# Designing a nanobody against Arabidopsis PI4KG6

Target, phosphatidylinositol 4-kinase gamma 6 (PI4KG6) from Arabidopsis thaliana: GVEPIPVNGGLGGAYYFRDEKGQSVAIVKPTDEEPFAPNNPKGFVGKALGQPGLKPSVRVGETGFREVAAYLLDYDHFANVPPTALVKITHSVFNVNDGMDGNKSREKKKLVSSKIASFQKFVPHDFDASDHGTSSFPVASVHRIGILDIRILNTDRHGGNLLVKKLDDGGVGRFGQVELIPIDHGLCLPETLEDPYFEWIHWPQASIPFSEEELDYIQSLDPVKDCEMLRRELPMIREACLRVLVLCTVFLKEAAVFGLCLAEIGEMMTREFRAGEEEPSELEMLCIEAKRLTTEQDVLSP

Starting nanobody, numbered sequentially along the chain: EVQLVESGGGLVQPGGSLTLSCAASGFTVSEDYLAWYRQAPGKKRELVAGIYSGGSTVYMDSVKGRFTISRDNAKNSVYLQMNSLRAEDTAVYYCAAGYTWDSLYEEGFDYWGQGTLVTVSS

Computed backbone of the complex, before any changes:
């Protein structure tokens, strides 16, 4: 069909794929074009695949399956993550940084090879949240995205990763209604507890208590089944990532039952800086103490 | 310091069996992708079998049904059971640990053993 168009924004390689009418239908991000990856088209090279990347606990070349994981974990489209899959795709538009990497340029003098990439449905939108006042965002949308972000310990939820689509209806809410679409989940599910980034912590909606519907959804979550599903659908996912998912999901379920709102839960997961030094989050401190207690009781196992 | 030490190579007749072992130190085998690669004289190194952190396995087409990769987390070791060996299986076999790769990401493995020679001849 129509030639894909490289995306100008962001630090990695990304491409709009279009239908025969020229309309974008997907955004494709090859794993070897991520920040620091060998074929990054924007000059952010210098690491091999599998080395620590932009975040220490998210390796270069591993954001693609994280994008898919976020979608697969979004049961019933609760947070509205666009459909995403990991694909093997061949196209001449994809970047190859030729040169001093030994025999590769000579052995590949012909042309394209297949790449592993995330393939996400393109969602038409008007703005992102960084370009739009946040007070008008629906409470339920903020809560649903926040619930997902907590489960996956998203380290990169800023306004630029929330697409805003104006609803052209005279119906629900009448005027100013918007739809939020969370994207760019490549920096979720770190291999260890890290400092998350949840811009929504400071939004008024995050301080509103969860609705009954949201509490029911949270209580229905089963991190053991999450891990079984992810091992089946994304067999390359590291067990360390799954342990983070289990921990954050259990924490969310317990905190919600206790009556904490989205903002309070997010704050407990976030590290603080005091006198220029980073301190462990309250969640991290709870995990350290729990590990100490289980070590003291190894002999008495249940 | 991370080390991978292969053993179990040797001379075997066609149709025979060998078990290769890879003992790991300095890291935990249950946390990473582990693979066996081989390199025949004058040829490029190729993936033989891999095992993901969660236990799922992959094999190159020519060894499916004949080779089995496994690991023993208690011994921090990975194994390659090779049955129905053929002359074309003659190669130096390497153990590797790191990020799990499809055919496009071979260079993503961080740690390699020194190799163990397998010779299949009558």
């Amino acid at each position: 069909g129509v030639e894909p168009i490289p995306v100008n924004g962001g630090l990695g390689g990304a491409y709009y794929f279009r239908d025969e009418k020229g309309q974008s239908v997907a955004i494709v991000k090859p794993t070897d074009e991520e920040p620091f990856a060998p074929n990054n088209p924007k000059g952010f090279v210098g690491k091999a695949l599998g080395q620590p990347g932009l975040k220490p606990s998210v390796r270069v070349g591993e954001t693609g399956f994280r994008e898919v994981a976020a979608y697969l974990l979004d049961y019933d489209h609760f947070a509205n993550v666009p459909p995403t899959a990991l694909v093997k795709i061949t196209h001449s538009v994809f970047n190859v940084n030729d040169g001093m990497d030994g025999n590769k340029s000579r052995e590949k003098k012909k042309l394209v090879s297949s790449k592993i990439a995330s393939f996400q449905k393109f969602v038409p939108h008007d703005f992102d949240a960084s370009d739009h006042g946040t007070s008008s965002f629906p409470v339920a949308s903020v809560h649903r995205i926040g619930i997902l972000d907590i489960r996956i310990l998203n380290t990169d939820r800023h306004g630029g990763n929330l697409l805003v689509k104006k609803l052209d209806d005279g119906g629900v809410g009448r005027f100013g209604q918007v739809e939020l679409i969370p994207i760019d989940h490549g920096l979720c599910l770190p291999e260890t507890l890290e400092d998350p980034y949840f811009e929504w912590i400071h939004w008024p909606q995050a301080s509103i208590p969860f609705s009954e519907e949201e509490l029911d959804y949270i209580q229905s979550l089963d991190p053991v089944k999450d891990c079984e599903m992810l091992r089946r659908e994304l067999p390359m996912i590291r067990e360390a990532c799954l342990r983070v998912l289990v921990l954050c999901t259990v924490f969310l379920k317990e905190a919600a039952v206790f009556g904490l709102c989205l903002a309070e839960i997010g704050e407990m997961m976030t590290r603080e800086f005091r006198a220029g030094e980073e301190e462990p989050s309250e969640l991290e401190m709870l995990c350290i103490e729990a590990k100490r207690l289980t070590t003291e009781q190894d002999v008495l196992s249940p | 310091e991370v080390q991978l030490v292969e053993s179990g190579g040797g001379l075997v007749q066609p149709g025979g069996s060998l078990t290769l072992s890879c003992a790991a130190s300095g890291f935990t085998v249950s946390e990473d992708y582990l693979a066996w690669y081989r390199q025949a004289p004058g040829k490029k190194r190729e993936l033989v079998a891999g095992i993901y952190s969660g236990g799922s396995t992959v094999y190159m087409d020519s060894v499916k049904g004949r080779f089995t990769i496994s690991r023993d987390n208690a011994k921090n070791s990975v194994y390659l059971q090779m049955n129905s060996l053929r002359a074309e299986d003659t190669a130096v076999y390497y153990c590797a640990a790191g990020y799990t790769w499809d055919s496009l990401y071979e260079e993503g493995f961080d740690y390699w053993g020194q190799g163990t020679l397998v010779t299949v001849s009558s």

All structures and binding outcomes here are computed predictions that only experiments could confirm.

## Design 1

The starting nanobody, the first parent, has no reliable pose, so its contacts are unknown. What does T100S/D102Q in its CDR3 loop do?

Result: The modelled interface stays just as poor, and the parent is kept. Trimming one side chain and removing the charge of another yields no dependable placement.

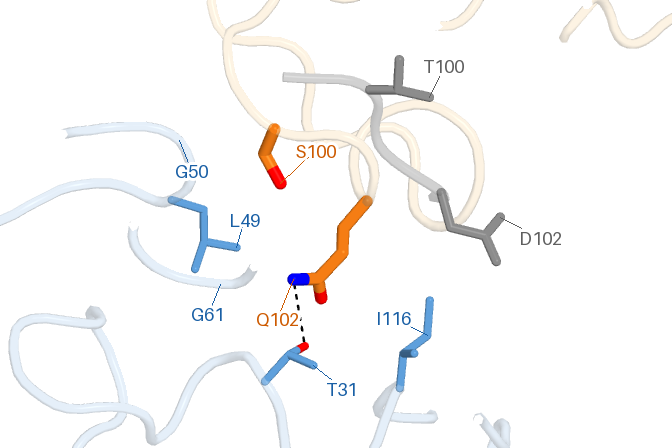
T100S/D102Q near target T31, L49, G50, G61 and I116, with old side chains gray, new ones orange and target residues blue. These views use one predicted model apiece and draw its polar contacts as dashes; a bond that most other predictions lack is treated as absent in the text.

## Design 2

Y99R/T100Q/D110R makes CDR3 more positive, again at positions with unknown contacts. How does the design fare?

Result: By the model, binding is no more likely, and the parent stays. The pose is still too uncertain to interpret.

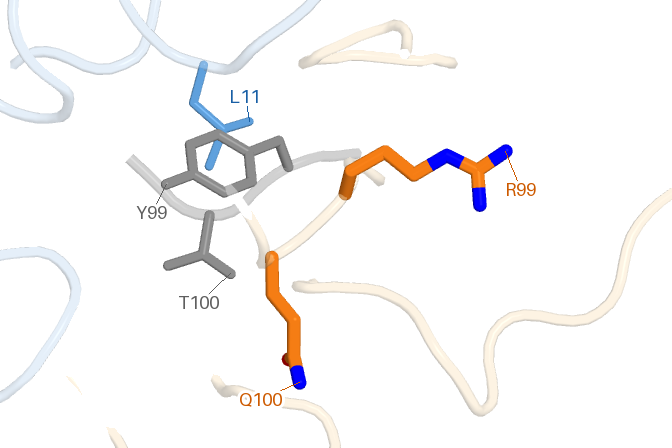
Y99R/T100Q near target L11, with the parent overlaid on the new pose.

## Design 3

E31D/T100S shortens one side chain in CDR1 and one in CDR3, neither with an assignable partner. What happens?

Result: The prediction remains equally poor, with no settled pose. Neither mutation is carried forward.

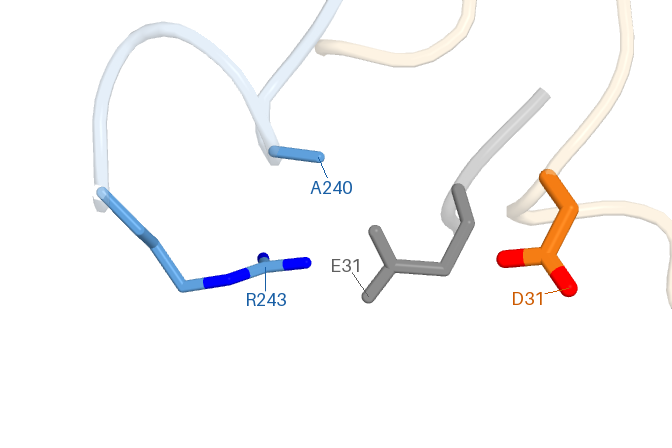
E31D beside target A240 and R243.

## Design 4

E31D/D32N/D102T shortens one acidic residue and replaces two others with neutral ones, in a parent whose contacts remain undefined. What is the effect?

Result: The modelled interface improves greatly, and this design becomes the parent. A credible pose appears, in which D31 makes a backbone hydrogen bond to target R238, N32 grazes target R59 and R238, and T102 grazes target T31 and L49. Removing a charge beside the hydrophobic L49 may help, but this design alone cannot separate the mutations.

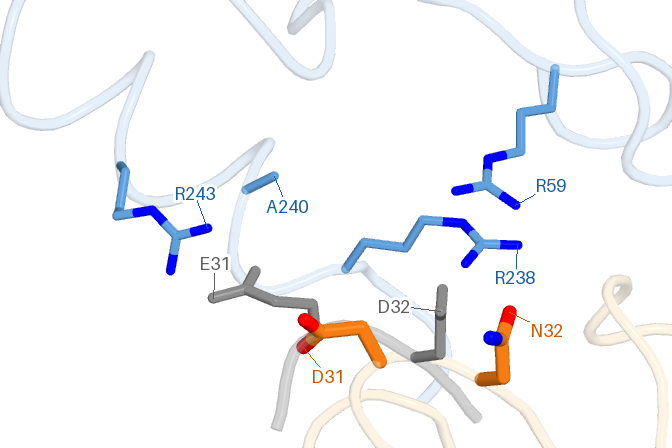
E31D/D32N with target R59, R238, A240 and R243.

## Design 5

D31E/N32D/T100S restores the original CDR1 residues beside target R59 and R238, and trims T100, which rests against target L49. How does this compare with the parent?

Result: The modelled interface is about unchanged, so Design 4 stays. E31 keeps the backbone bond, S100 still meets L49, and D32 forms salt bridges with both arginines, while binder Y33 loses its packing against target M236.

This design differs from Design 1 only in having threonine instead of glutamine at 102, which points to D102T as the likely source of the earlier gain.

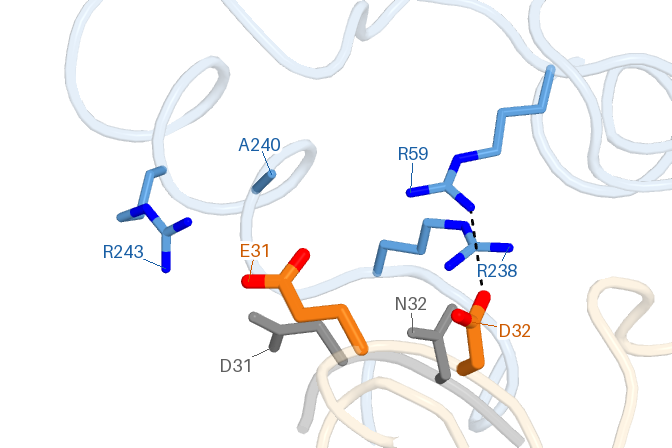
D31E/N32D with target R59, R238, A240 and R243.

## Design 6

D31Y/G54V/T100Y adds bulk to all three CDRs. In the parent, D31 bonds to target R238, G54 brushes target I237 and E239, and T100 lies against target L49. What follows?

Result: The design is far less likely to bind, by the model, and is dropped. It has no reliable pose. The larger side chains may crowd the interface, though none can be singled out.

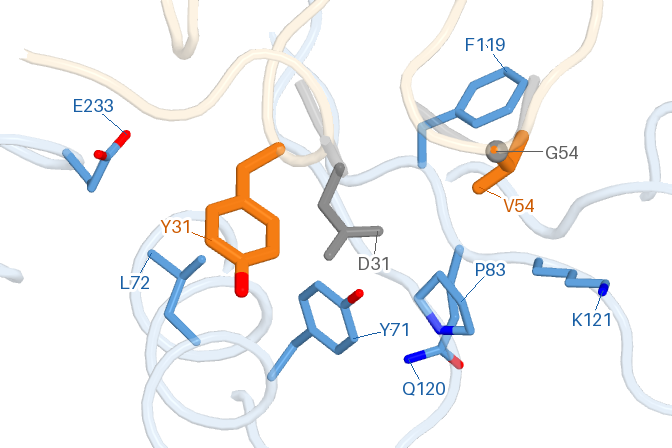
D31Y/G54V with target Y71, L72, P83, F119, Q120, K121 and E233, the parent overlaid on the new pose.

## Design 7

T100Q/W101K/Y105F/E106I reworks CDR3. The parent's W101 nestles among target T31, E62, F65, L86, I116 and M236 and hydrogen-bonds to the backbone of target G61. T100 meets target L49, while Y105 leans on target I116 and E106 just reaches it. What do the mutations do?

Result: The modelled interface deteriorates sharply and the pose becomes uncertain, so Design 4 stays. Putting a charged lysine in the tryptophan's largely hydrophobic site is a plausible cause, but the other mutations may contribute.

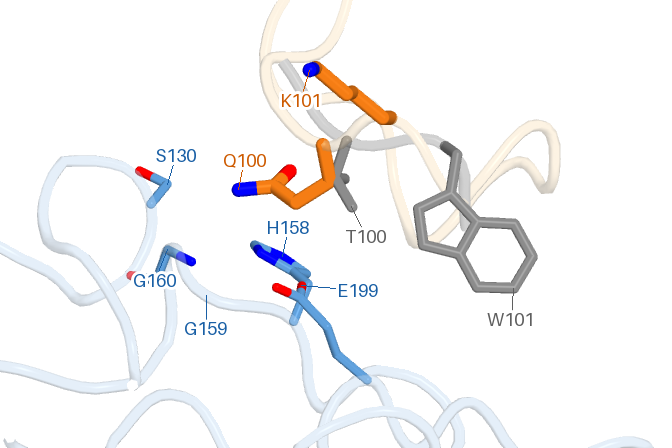
T100Q/W101K with target S130, H158, G159, G160 and E199, the parent overlaid on the new pose.

## Design 8

T100S/T102V/L104F/E106Y also alters CDR3. T100 rests on target L49, T102 lightly touches target T31 and L49, L104 has no lasting contact, and E106 grazes target I116. How does the prediction respond?

Result: The modelled interface improves, making this the new parent. Y106 packs against target K115 and hydrogen-bonds to the backbone of I116, and V102 sits more closely against T31 and L49. S100 keeps the L49 contact, while F104 finds no steady partner. The tyrosine's contacts may explain the gain, although its effect is not isolated here.

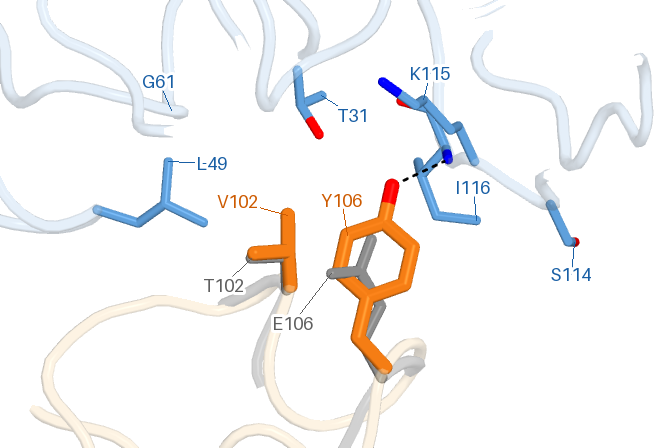
T102V/E106Y with target T31, L49, G61, S114, K115 and I116.

## Design 9

V102T/G108S replaces the valine lying against target T31 and L49, along with a glycine that has no steady contact. What is the outcome?

Result: Binding is slightly more likely, by the model, and this design becomes the parent. T102 only skims target T31, L49 and G61, and S108 gains no stable partner, so their contacts do not explain the small gain. Both threonine and valine appear to suit position 102.

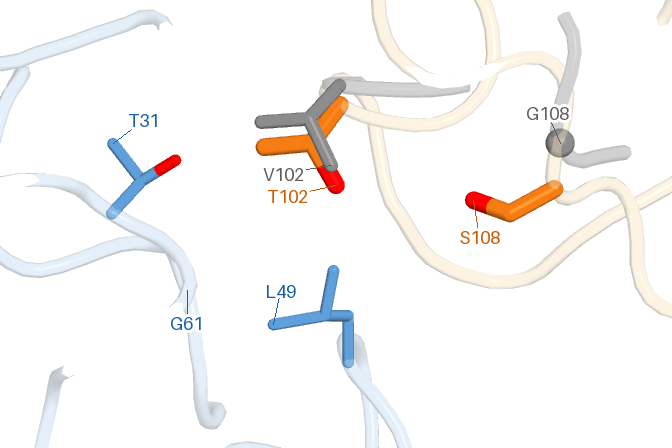
V102T/G108S with target T31, L49 and G61.

## Design 10

M60A/S103A/S108G trims a framework methionine and two CDR3 serines, none in regular contact with the target. What changes?

Result: The modelled interface holds about level, and Design 9 stays. The replacements form no steady contacts either, which probably explains the lack of effect.

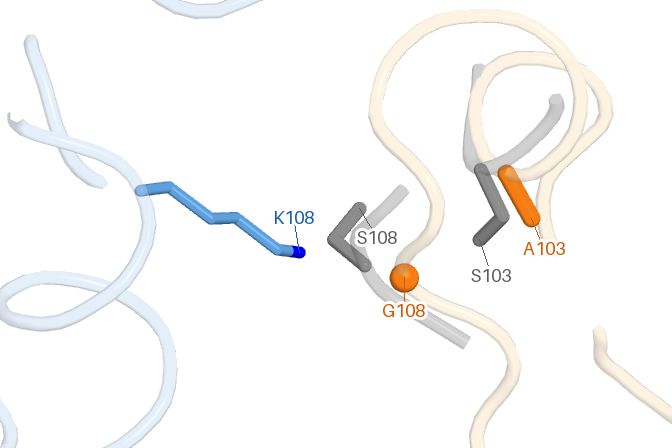
S103A/S108G with target K108.

## Design 11

Y106M exchanges an aromatic side chain for a flexible, hydrophobic one. In the current parent, Y106 packs against target D32, L49 and K115 and hydrogen-bonds to target T31 and the backbone of target I116. How does methionine compare?

Result: The modelled interface deteriorates greatly, and the tyrosine is kept. M106 holds no lasting contact with the target. This single mutation isolates the value of Y106, whose flat ring and hydroxyl probably supply a combination of packing and hydrogen bonding that methionine cannot match.

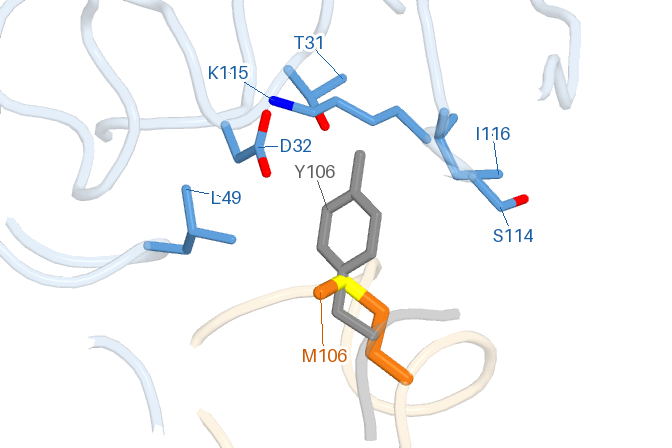
Y106M with target T31, D32, L49, S114, K115 and I116.

## Design 12

V58I/M60A/S108G changes residues in CDR2, the framework and CDR3 that have no steady target partner. What does the model predict?

Result: The design is about as likely to bind as the parent, by the model, so Design 9 is retained. The new residues do not engage the target either, suggesting that these positions tolerate modest changes.

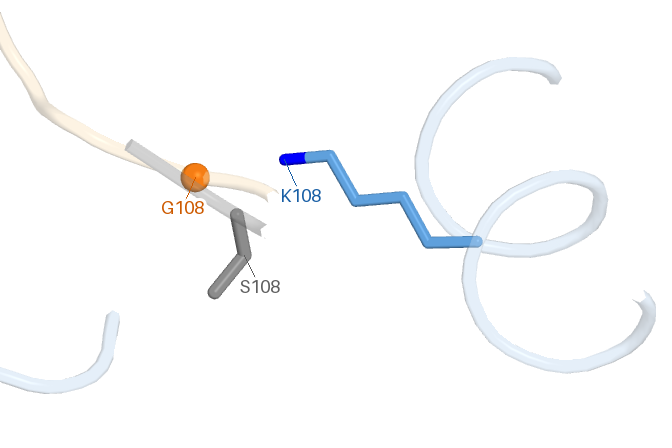
S108G with target K108.

## Design 13

M60A/S103T/S108G adds a methyl branch at 103 and trims positions 60 and 108. None of the old residues touches the target consistently. How does it fare?

Result: The modelled interface deteriorates, and the parent stays. The mutated residues still lack steady contacts, but binder D31 and Y99 lose their backbone hydrogen bonds to target R238. D31 instead packs against R238, forms a salt bridge with it and bonds to the backbone of target E239.

Only position 103 differs from Design 10. Branched threonine may therefore shift the loop in a way that serine and alanine do not.

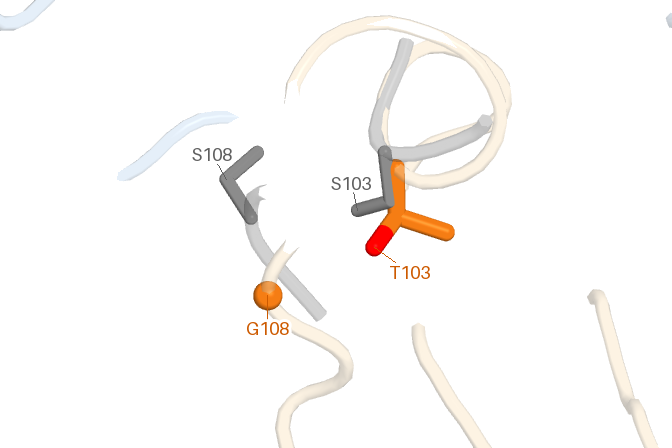
S103T/S108G, with no target residue near enough to draw.

## Design 14

N32D/M60A/S108G puts a negative charge where N32 grazes target R59 and R238, and trims M60 and S108, which lack stable contacts. What is the effect?

Result: By the model, binding is slightly less likely, and the mutations are dropped. Binder D32 forms salt bridges with both arginines, while A60 and G108 have no steady partners. As in Design 5, the bridges come with no net gain, perhaps because stripping water from the charges offsets their attraction. The small loss cannot be pinned on one mutation.

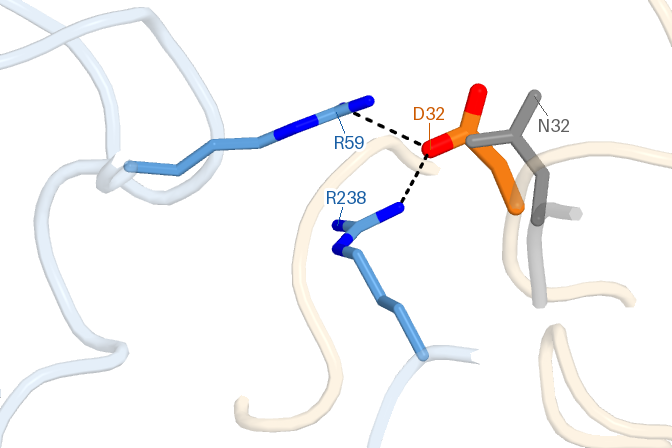
N32D with target R59 and R238.

## What the predictions favor

The best overall is Design 9, which carries E31D/D32N/T100S/D102T/L104F/E106Y/G108S. By the model it is far more likely to bind than the start, although confidence in its interface is only moderate.

Its sequence: EVQLVESGGGLVQPGGSLTLSCAASGFTVSDNYLAWYRQAPGKKRELVAGIYSGGSTVYMDSVKGRFTISRDNAKNSVYLQMNSLRAEDTAVYYCAAGYSWTSFYYESFDYWGQGTLVTVSS

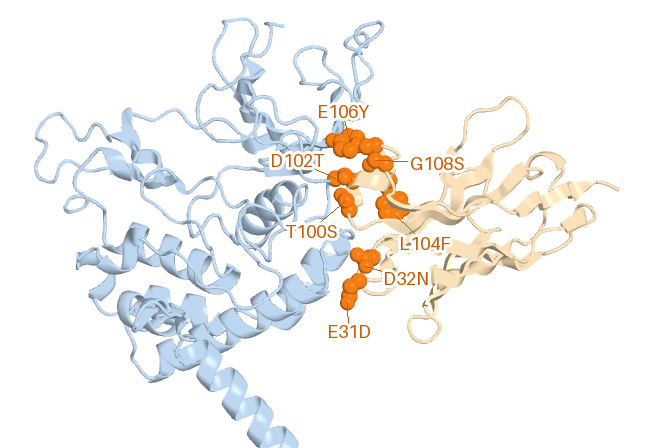
The final complex, with the target pale blue, the binder pale orange and side chains that differ from the start as orange spheres.

The predictions favor an interface carried by aromatic residues in CDR3. Binder W101 fills the site lined by target F65, L86, I116 and M236. Y106, the residue tested most directly, packs against target D32, L49 and K115 and bonds to target T31 and I116. Binder Y99 and Y105 add packing against target G50 and I116, respectively.

Along the target loop from P235 to R238, binder Y33, Y52 and S56 provide further contacts. Backbone hydrogen bonds from binder D31 and Y99 to R238 appear worth preserving.

Small side chains are favored between the CDR3 aromatics: serine or threonine at 100, threonine or valine at 102, and serine or alanine at 103. Binder positions 58, 60 and 108 appear tolerant.

The predictions argue against methionine at 106, threonine at 103, and glutamine or probably aspartate at 102. Replacing W101 or adding bulk at 31, 54 and 100 also looks risky, though that evidence comes only from combined mutations. Designs that add salt bridges to target R59 or R238 show no predicted benefit.